Designing a nanobody against phosphoribosylglycinamide formyltransferase

A glutamate projects from a helix of the target, phosphoribosylglycinamide formyltransferase from Actinomycetota, and the starting nanobody surrounds it with arginine and asparagine side chains. Beside it lies a hydrophobic patch with an acidic rim. All structures and binding effects here are a prediction model's plausible guesses, and none is measured.

The target sequence, possibly one domain of the protein: MLKIRQICLNFPETEERLNHGMPAFAVKNRSAFVFVQESKQRKNASIWFKALREVQEELIEQDPDRFFAPPYLGPAGWAGLRLDIDLDWSEVAQAMEEAWRLVAPKRAIKELDEATL

The starting nanobody: QLQLVESGGGLVQAGGSLRLSCTASGSSYRMGWFRQGPGKEREFVASINVNSGSTYYVDSVKGRFTISRDNAKNTLYLQMNSLKSEDTAVYYCAARTSRFGSSYGHWGKGTRVTVSS

The predicted pose of the binder on its target:
């Protein structure tokens, strides 16, 4: 939970929102790109992240034990990742950045690209 | 490093056909063709999932262009039929090797296609 917040809030123009107890990360004045599905027992925790439909299909096809189509957002191409497993945090950071890139304005993307030289 | 080398471009009369090839030096999750016409921005043409073979096409080429892949040769093809002058462009092979990528990160140098009336 704290690591996801640290990753997401490092992106330009990004803010945390709370939607019926579900933390979300969104670009200011734009849509969310990540929702965090918390669990009472942590065993069923997951993140739901915006993705291209083709990416969602690839992830589920090649790694169905970790990736899935989340409720409500799956039909729109979003992907889910289980958090109750051993995580590669560099992989999680890549997924979060790419989800952010799908919703961010060009100026914010340019800011991030220039900072990572 | 993934290298992409296009071939098969040339001069062809309207109504004619041409087949482009792209040889890749490594694996990827998705490969595609983009094109850039004179004075225009680069635009998506077609893409194919490396494993499933699922394809996407821009509307202006549907029914005329076919994307395919030979897995044994690690080669991507674009069969272009019923060519029009508006298809004149430099055609680029592109690959997405990032698992979560919102865009293509690897590009060939391009092959020029000129459609004459």

Numbering runs sequentially along each chain and follows no antibody scheme. The glutamate is target E58, which hydrogen-bonds with binder N49 and, like target E54, forms salt bridges with binder R30 and R96. Binder F100 lies on the patch, against target F49, L59, F67, E91, Q94, A95 and E98. Each design is made from the best one so far, called the template, and compared with it.

The first design, S102→T in the binder's CDR3 loop, ranks lower. The serine hydrogen-bonds to target E98, partly through backbone, and rests against target L102. Threonine keeps the hydroxyl but yields no reliable pose, perhaps because its extra methyl fits poorly.

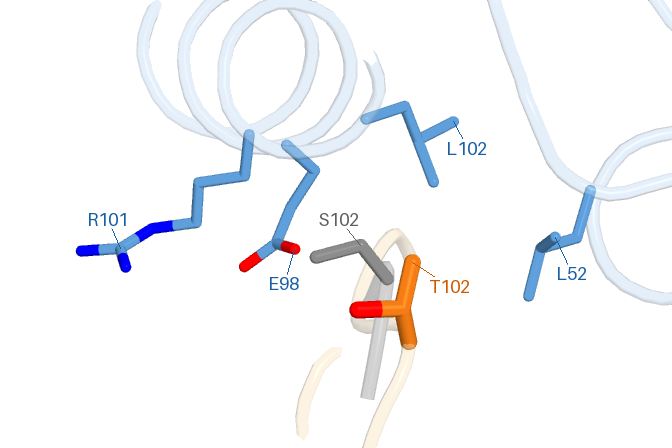
Binder S102→T beside target L52, E98, R101 and L102, with the old side chain gray, the new one orange and target residues blue. Here and below, any dashes link polar atoms that lie close in one sampled model; a bond that most other predictions lack is treated as absent in the text.

With Y29→H, predicted affinity decreases. The binder's tyrosine only grazes target E58 and Q62, yet with histidine the nanobody cannot be placed confidently. Such light contact does little to explain the loss.

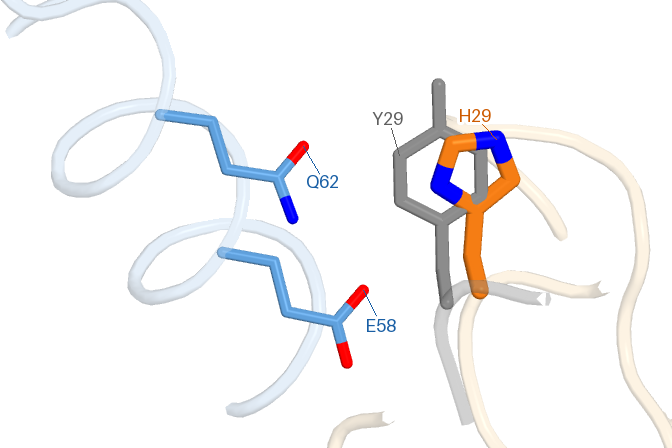
Binder Y29→H near target E58 and Q62.

G101→V is predicted to be harmful. The glycine brushes target L52, V55 and E98, and valine leaves the binding mode uncertain. Its wholly nonpolar side chain may sit badly beside the glutamate.

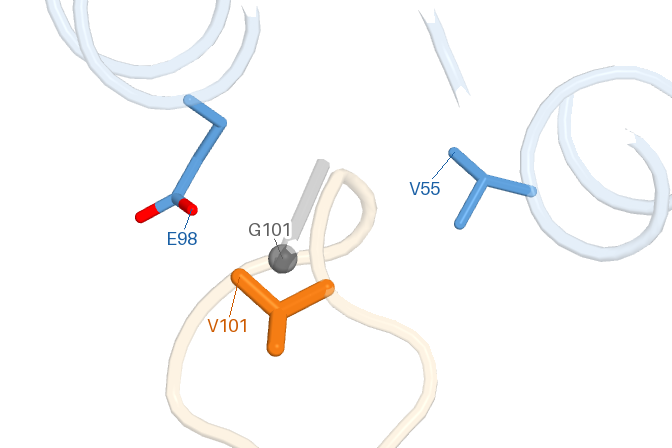
Binder G101→V near target V55 and E98.

The predicted effect of S102→G is negative. Glycine removes the hydroxyl available to target E98 and loosens the backbone, and either could explain why no dependable complex emerges.

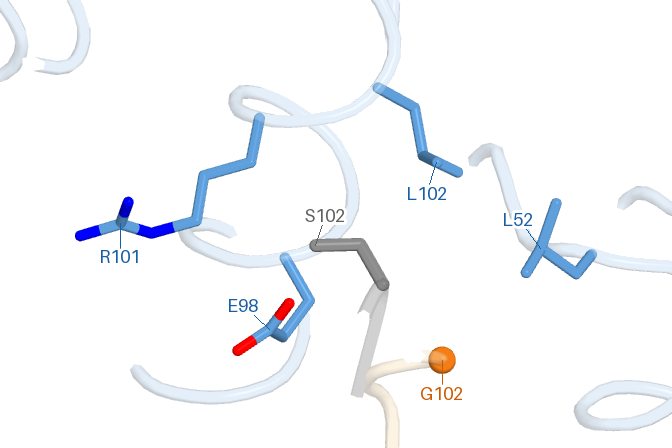
Binder S102→G with target L52, E98, R101 and L102.

At the same position, S102→D ranks far lower. Its pose is unresolved, but a carboxylate placed where serine bonded to target E98 would probably be repelled.

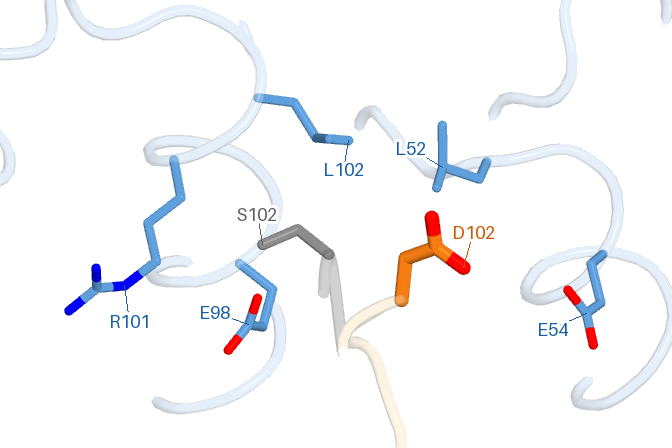
Binder S102→D with target L52, E54, E98, R101 and L102.

Combining N51→P, F100→Y and G101→T sharply decreases predicted affinity. Binder N51 only skims target Q62, whereas F100 is closely engaged with the hydrophobic patch. An added hydroxyl could be costly there, or proline could distort CDR2, but without a trustworthy pose or separate tests no mutation can be singled out.

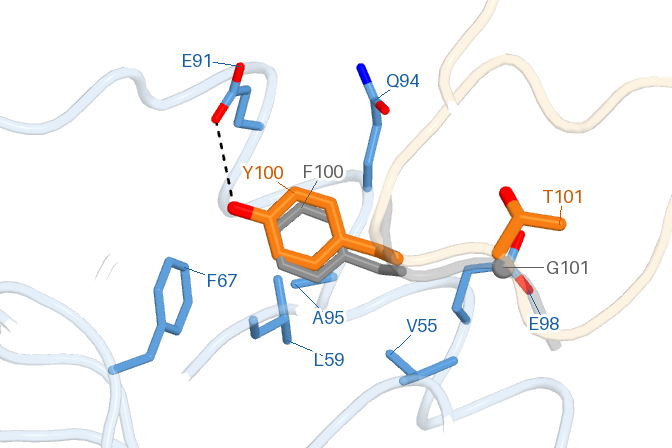
Binder F100→Y and G101→T among target V55, L59, F67, E91, Q94, A95 and E98.

The design with R99→Q, F100→S and S102→Y is far inferior by the score. In the template, binder R99 lies against target L59 and forms salt bridges with target D63 and E91. The mutations remove that charge and the neighbouring ring while adding bulk at binder position 102. Any of these might account for the lack of a settled pose.

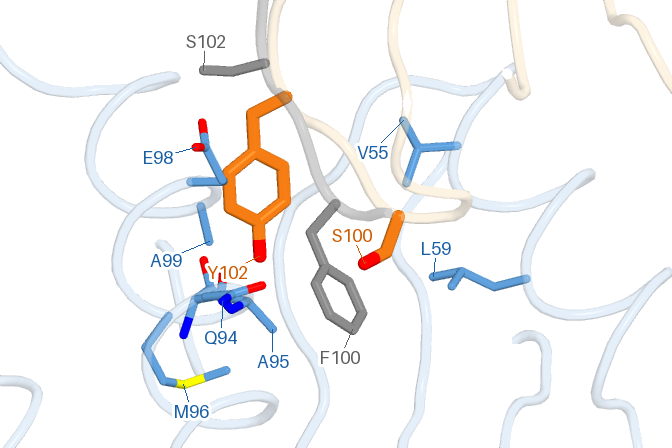
Binder S102→Y and F100→S laid onto the template's pose, near target V55, L59, Q94, A95 and E98.

With N49→Y, S98→N and G101→T, predicted affinity increases. Binder Y49 keeps the hydrogen bond and packing with target E58 and also reaches target Q62. Binder N98 packs against target Q94 and E98 and hydrogen-bonds to the latter, which serine hardly reached, while T101 makes only glancing contact. Elsewhere, binder Y29 settles against target E58, and binder S102 leaves target E98 and L102 to bond with E54. The longer side chains plausibly cover more surface, though the gain belongs to the set. This design becomes the template.

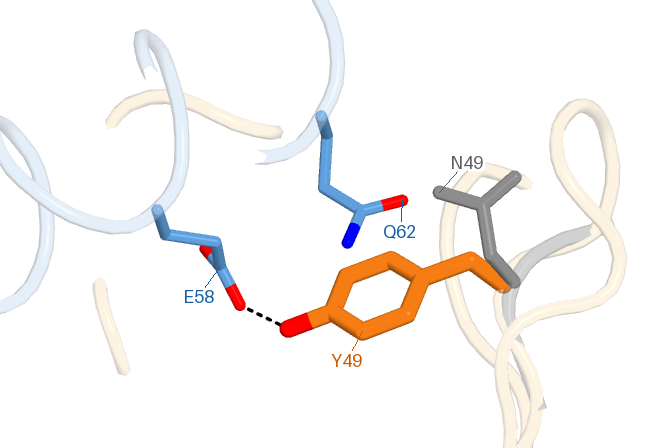
Binder N49→Y beside target E58 and Q62, with the old binder laid onto the new pose.

Y49→T has a strongly negative predicted effect. Threonine makes no lasting contact where tyrosine spanned target E58 and Q62. The hydrogen bonds from binder S52 to target Q62 and from binder Y56 to target E61 also vanish, and binder Y29 trades its packing on target E58 for a bond to Q62. The ring at position 49 therefore seems to support its neighbours' contacts too.

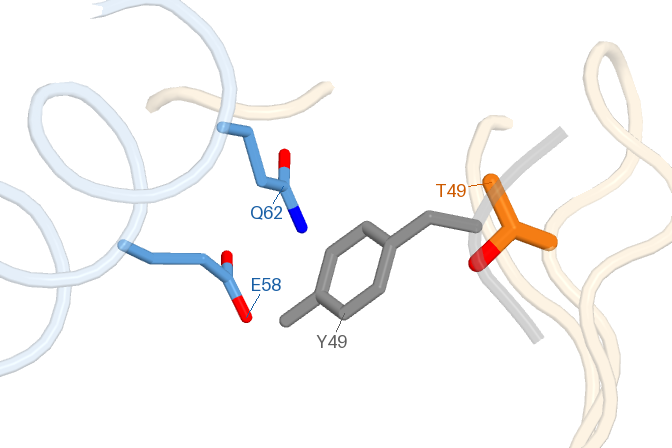
Binder Y49→T beside target E58 and Q62.

Together, Y49→N, N98→S and S103→G rank far lower. Binder S103 has no stable target partner, but the reversions shorten the side chains that reached target Q62, Q94 and E98, and the pose becomes uncertain. This hints that T101 cannot supply the earlier gain alone, although the new glycine clouds the comparison.

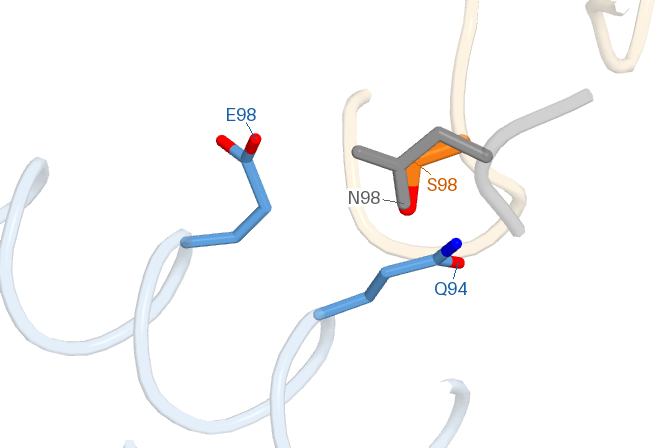
Binder N98→S beside target Q94 and E98.

Y29→S decreases predicted affinity. In this template the tyrosine leans on target E58, and serine, presumably too short, holds no steady contact.

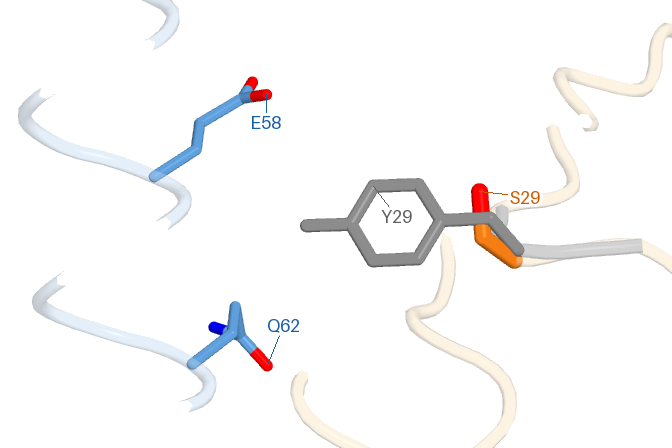
Binder Y29→S near target E58 and Q62.

The combination of Y49→I, R99→P and T101→Y is predicted to be very harmful, and gives no credible pose. Isoleucine cannot reproduce tyrosine's hydrogen bond to target E58, proline forfeits arginine's salt bridges, and the new tyrosine may crowd target V55 and E98. Their shares of the loss cannot be separated.

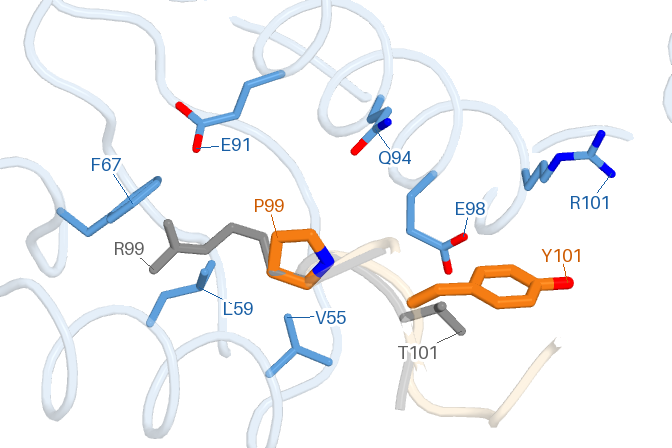
Binder R99→P and T101→Y among target V55, L59, F67, E91, Q94, E98 and R101.

S102→P ranks higher. Proline gives up serine's hydrogen bond to target E54 but packs against target L52, E54 and V55, and binder T101 now rests on target E98. Its nonpolar ring probably suits the leucine and valine and may stiffen the loop, a pairing that threonine, glycine and aspartate did not offer on the earlier template. Proline is carried forward.

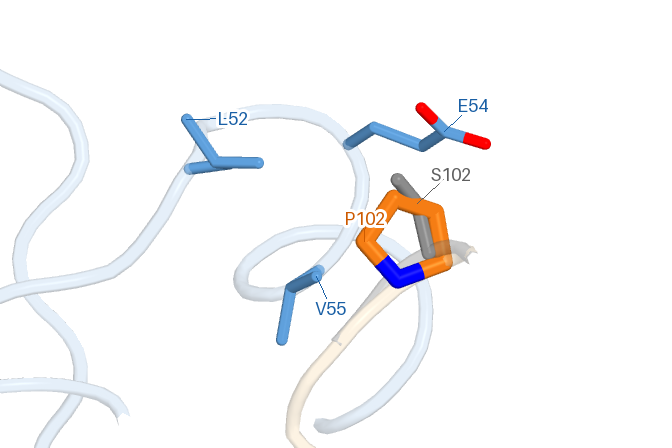
Binder S102→P with target L52, E54 and V55.

Y29→K is inferior by the score. Lysine might be expected to pair with target E58, but it finds no lasting partner, and tyrosine's packing there is lost. Taken with histidine and serine, this suggests a preference for the large aromatic ring.

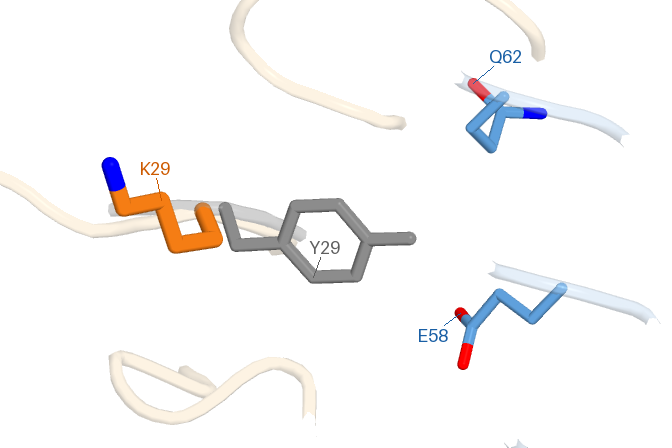
Binder Y29→K near target E58 and Q62.

For R99→K, the predicted effect is positive. Lysine retains the packing on target L59 and the salt bridge to E91, loses the bridge to target D63, and remains near the like charge of target R66. These contacts do not explain the gain. K99 joins the template.

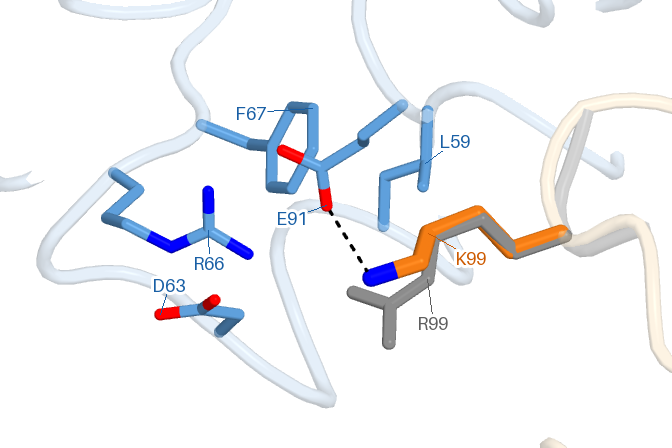
Binder R99→K among target L59, D63, R66, F67 and E91.

S52→T is predicted to be harmless, ranking about level. Both side chains hydrogen-bond to target Q62, and threonine's added packing there brings no clear benefit. The template keeps serine.

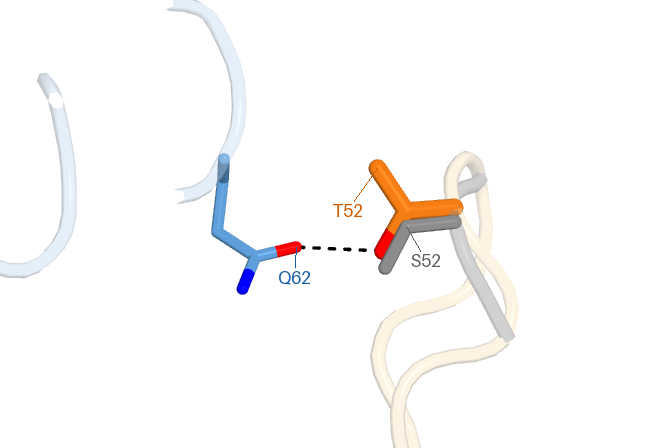
Binder S52→T beside target Q62.

With R30→K, K99→Q and F100→I, predicted affinity decreases greatly, and the nanobody adopts a different pose. Binder residue 30 switches its salt bridge from target E58 to E97, close to the positive target R101. Binder Q99 moves to target S90 and A93, and I100 lies on target Q6, off the hydrophobic patch. These contacts probably reflect the loss of the original fit more than a useful alternative.

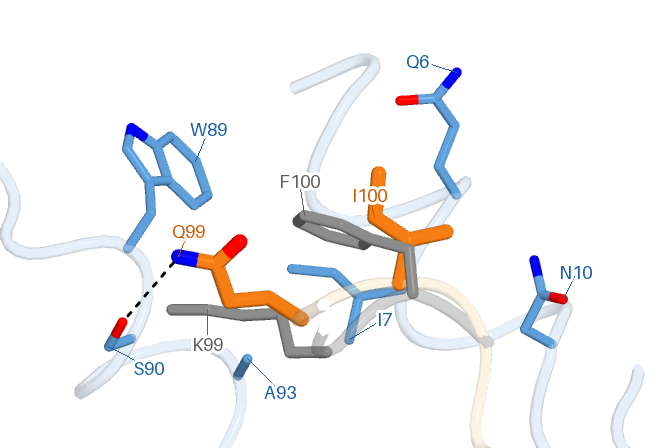
Binder F100→I and K99→Q near target Q6, I7, N10, W89, S90 and A93, with the old binder laid onto the new pose.

A design carrying Y49→Q, N98→H and F100→I ranks far lower. It simultaneously alters the side chains facing target E58, E98 and the hydrophobic patch, and cannot be placed reliably. Lost aromatic packing is a plausible cause, but is not isolated.

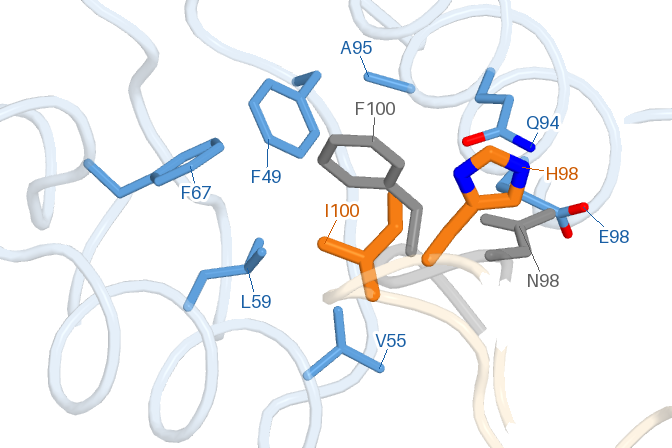
Binder F100→I and N98→H laid onto the template's pose, among target F49, V55, L59, F67, Q94, A95 and E98.

N51→A, N98→D and G105→S together have a strongly negative predicted effect and leave the pose in doubt. Binder N51 and G105 have no steady target contacts, so suspicion falls on aspartate, which would put negative charge where asparagine bonded to target E98. Changes in loop shape could also contribute.

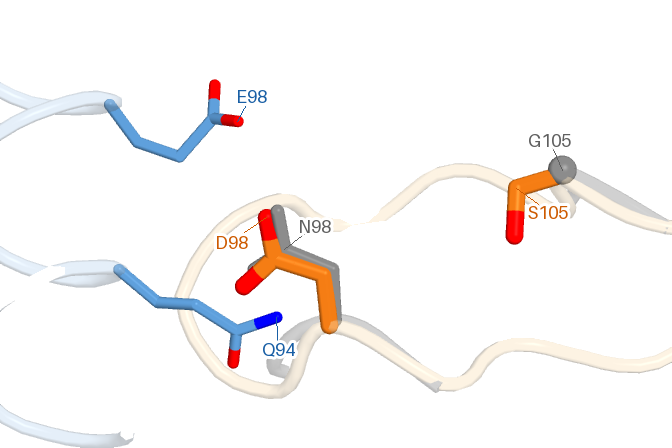
Binder N98→D and G105→S laid onto the template's pose, with target Q94 and E98.

The best design overall carries N49→Y, S98→N, R99→K, G101→T and S102→P. It ranks far higher than the start, and its interface is predicted with confidence.

Its sequence: QLQLVESGGGLVQAGGSLRLSCTASGSSYRMGWFRQGPGKEREFVASIYVNSGSTYYVDSVKGRFTISRDNAKNTLYLQMNSLKSEDTAVYYCAARTNKFTPSYGHWGKGTRVTVSS

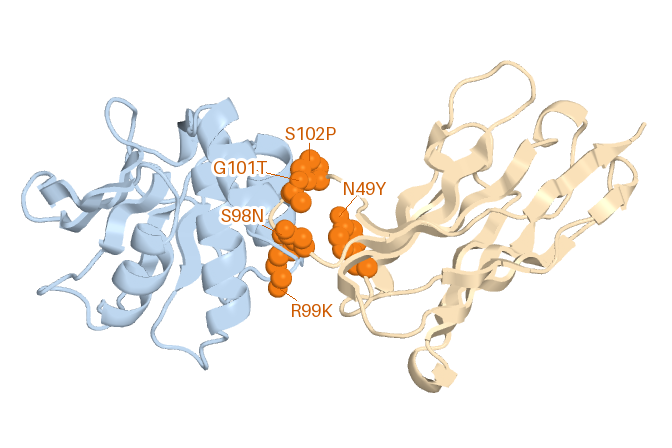
The whole final complex, with the target pale blue, the binder pale orange and side chains that differ from the start as orange spheres.

The predictions favor a binder that encloses target E58 with positive charge from R30 and R96 and aromatic rings from Y29 and Y49. Nearby, they favor hydrogen bonds from binder Y56 to target E61 and from serine or threonine at binder position 52 to target Q62. In CDR3, the preferred arrangement has F100 on the hydrophobic patch, a neutral amide at position 98 and threonine at 101 against target E98, lysine at 99 paired with target E91, and proline at 102 against target L52 and V55. The case for F100, N98 and T101 rests on contacts and combined mutations, so it is less direct. The predictions argue against giving up the binder's rings at 29, 49 and 100, removing its positive charge at 99, or placing acidic side chains at 98 or 102, where they would face the target's glutamates.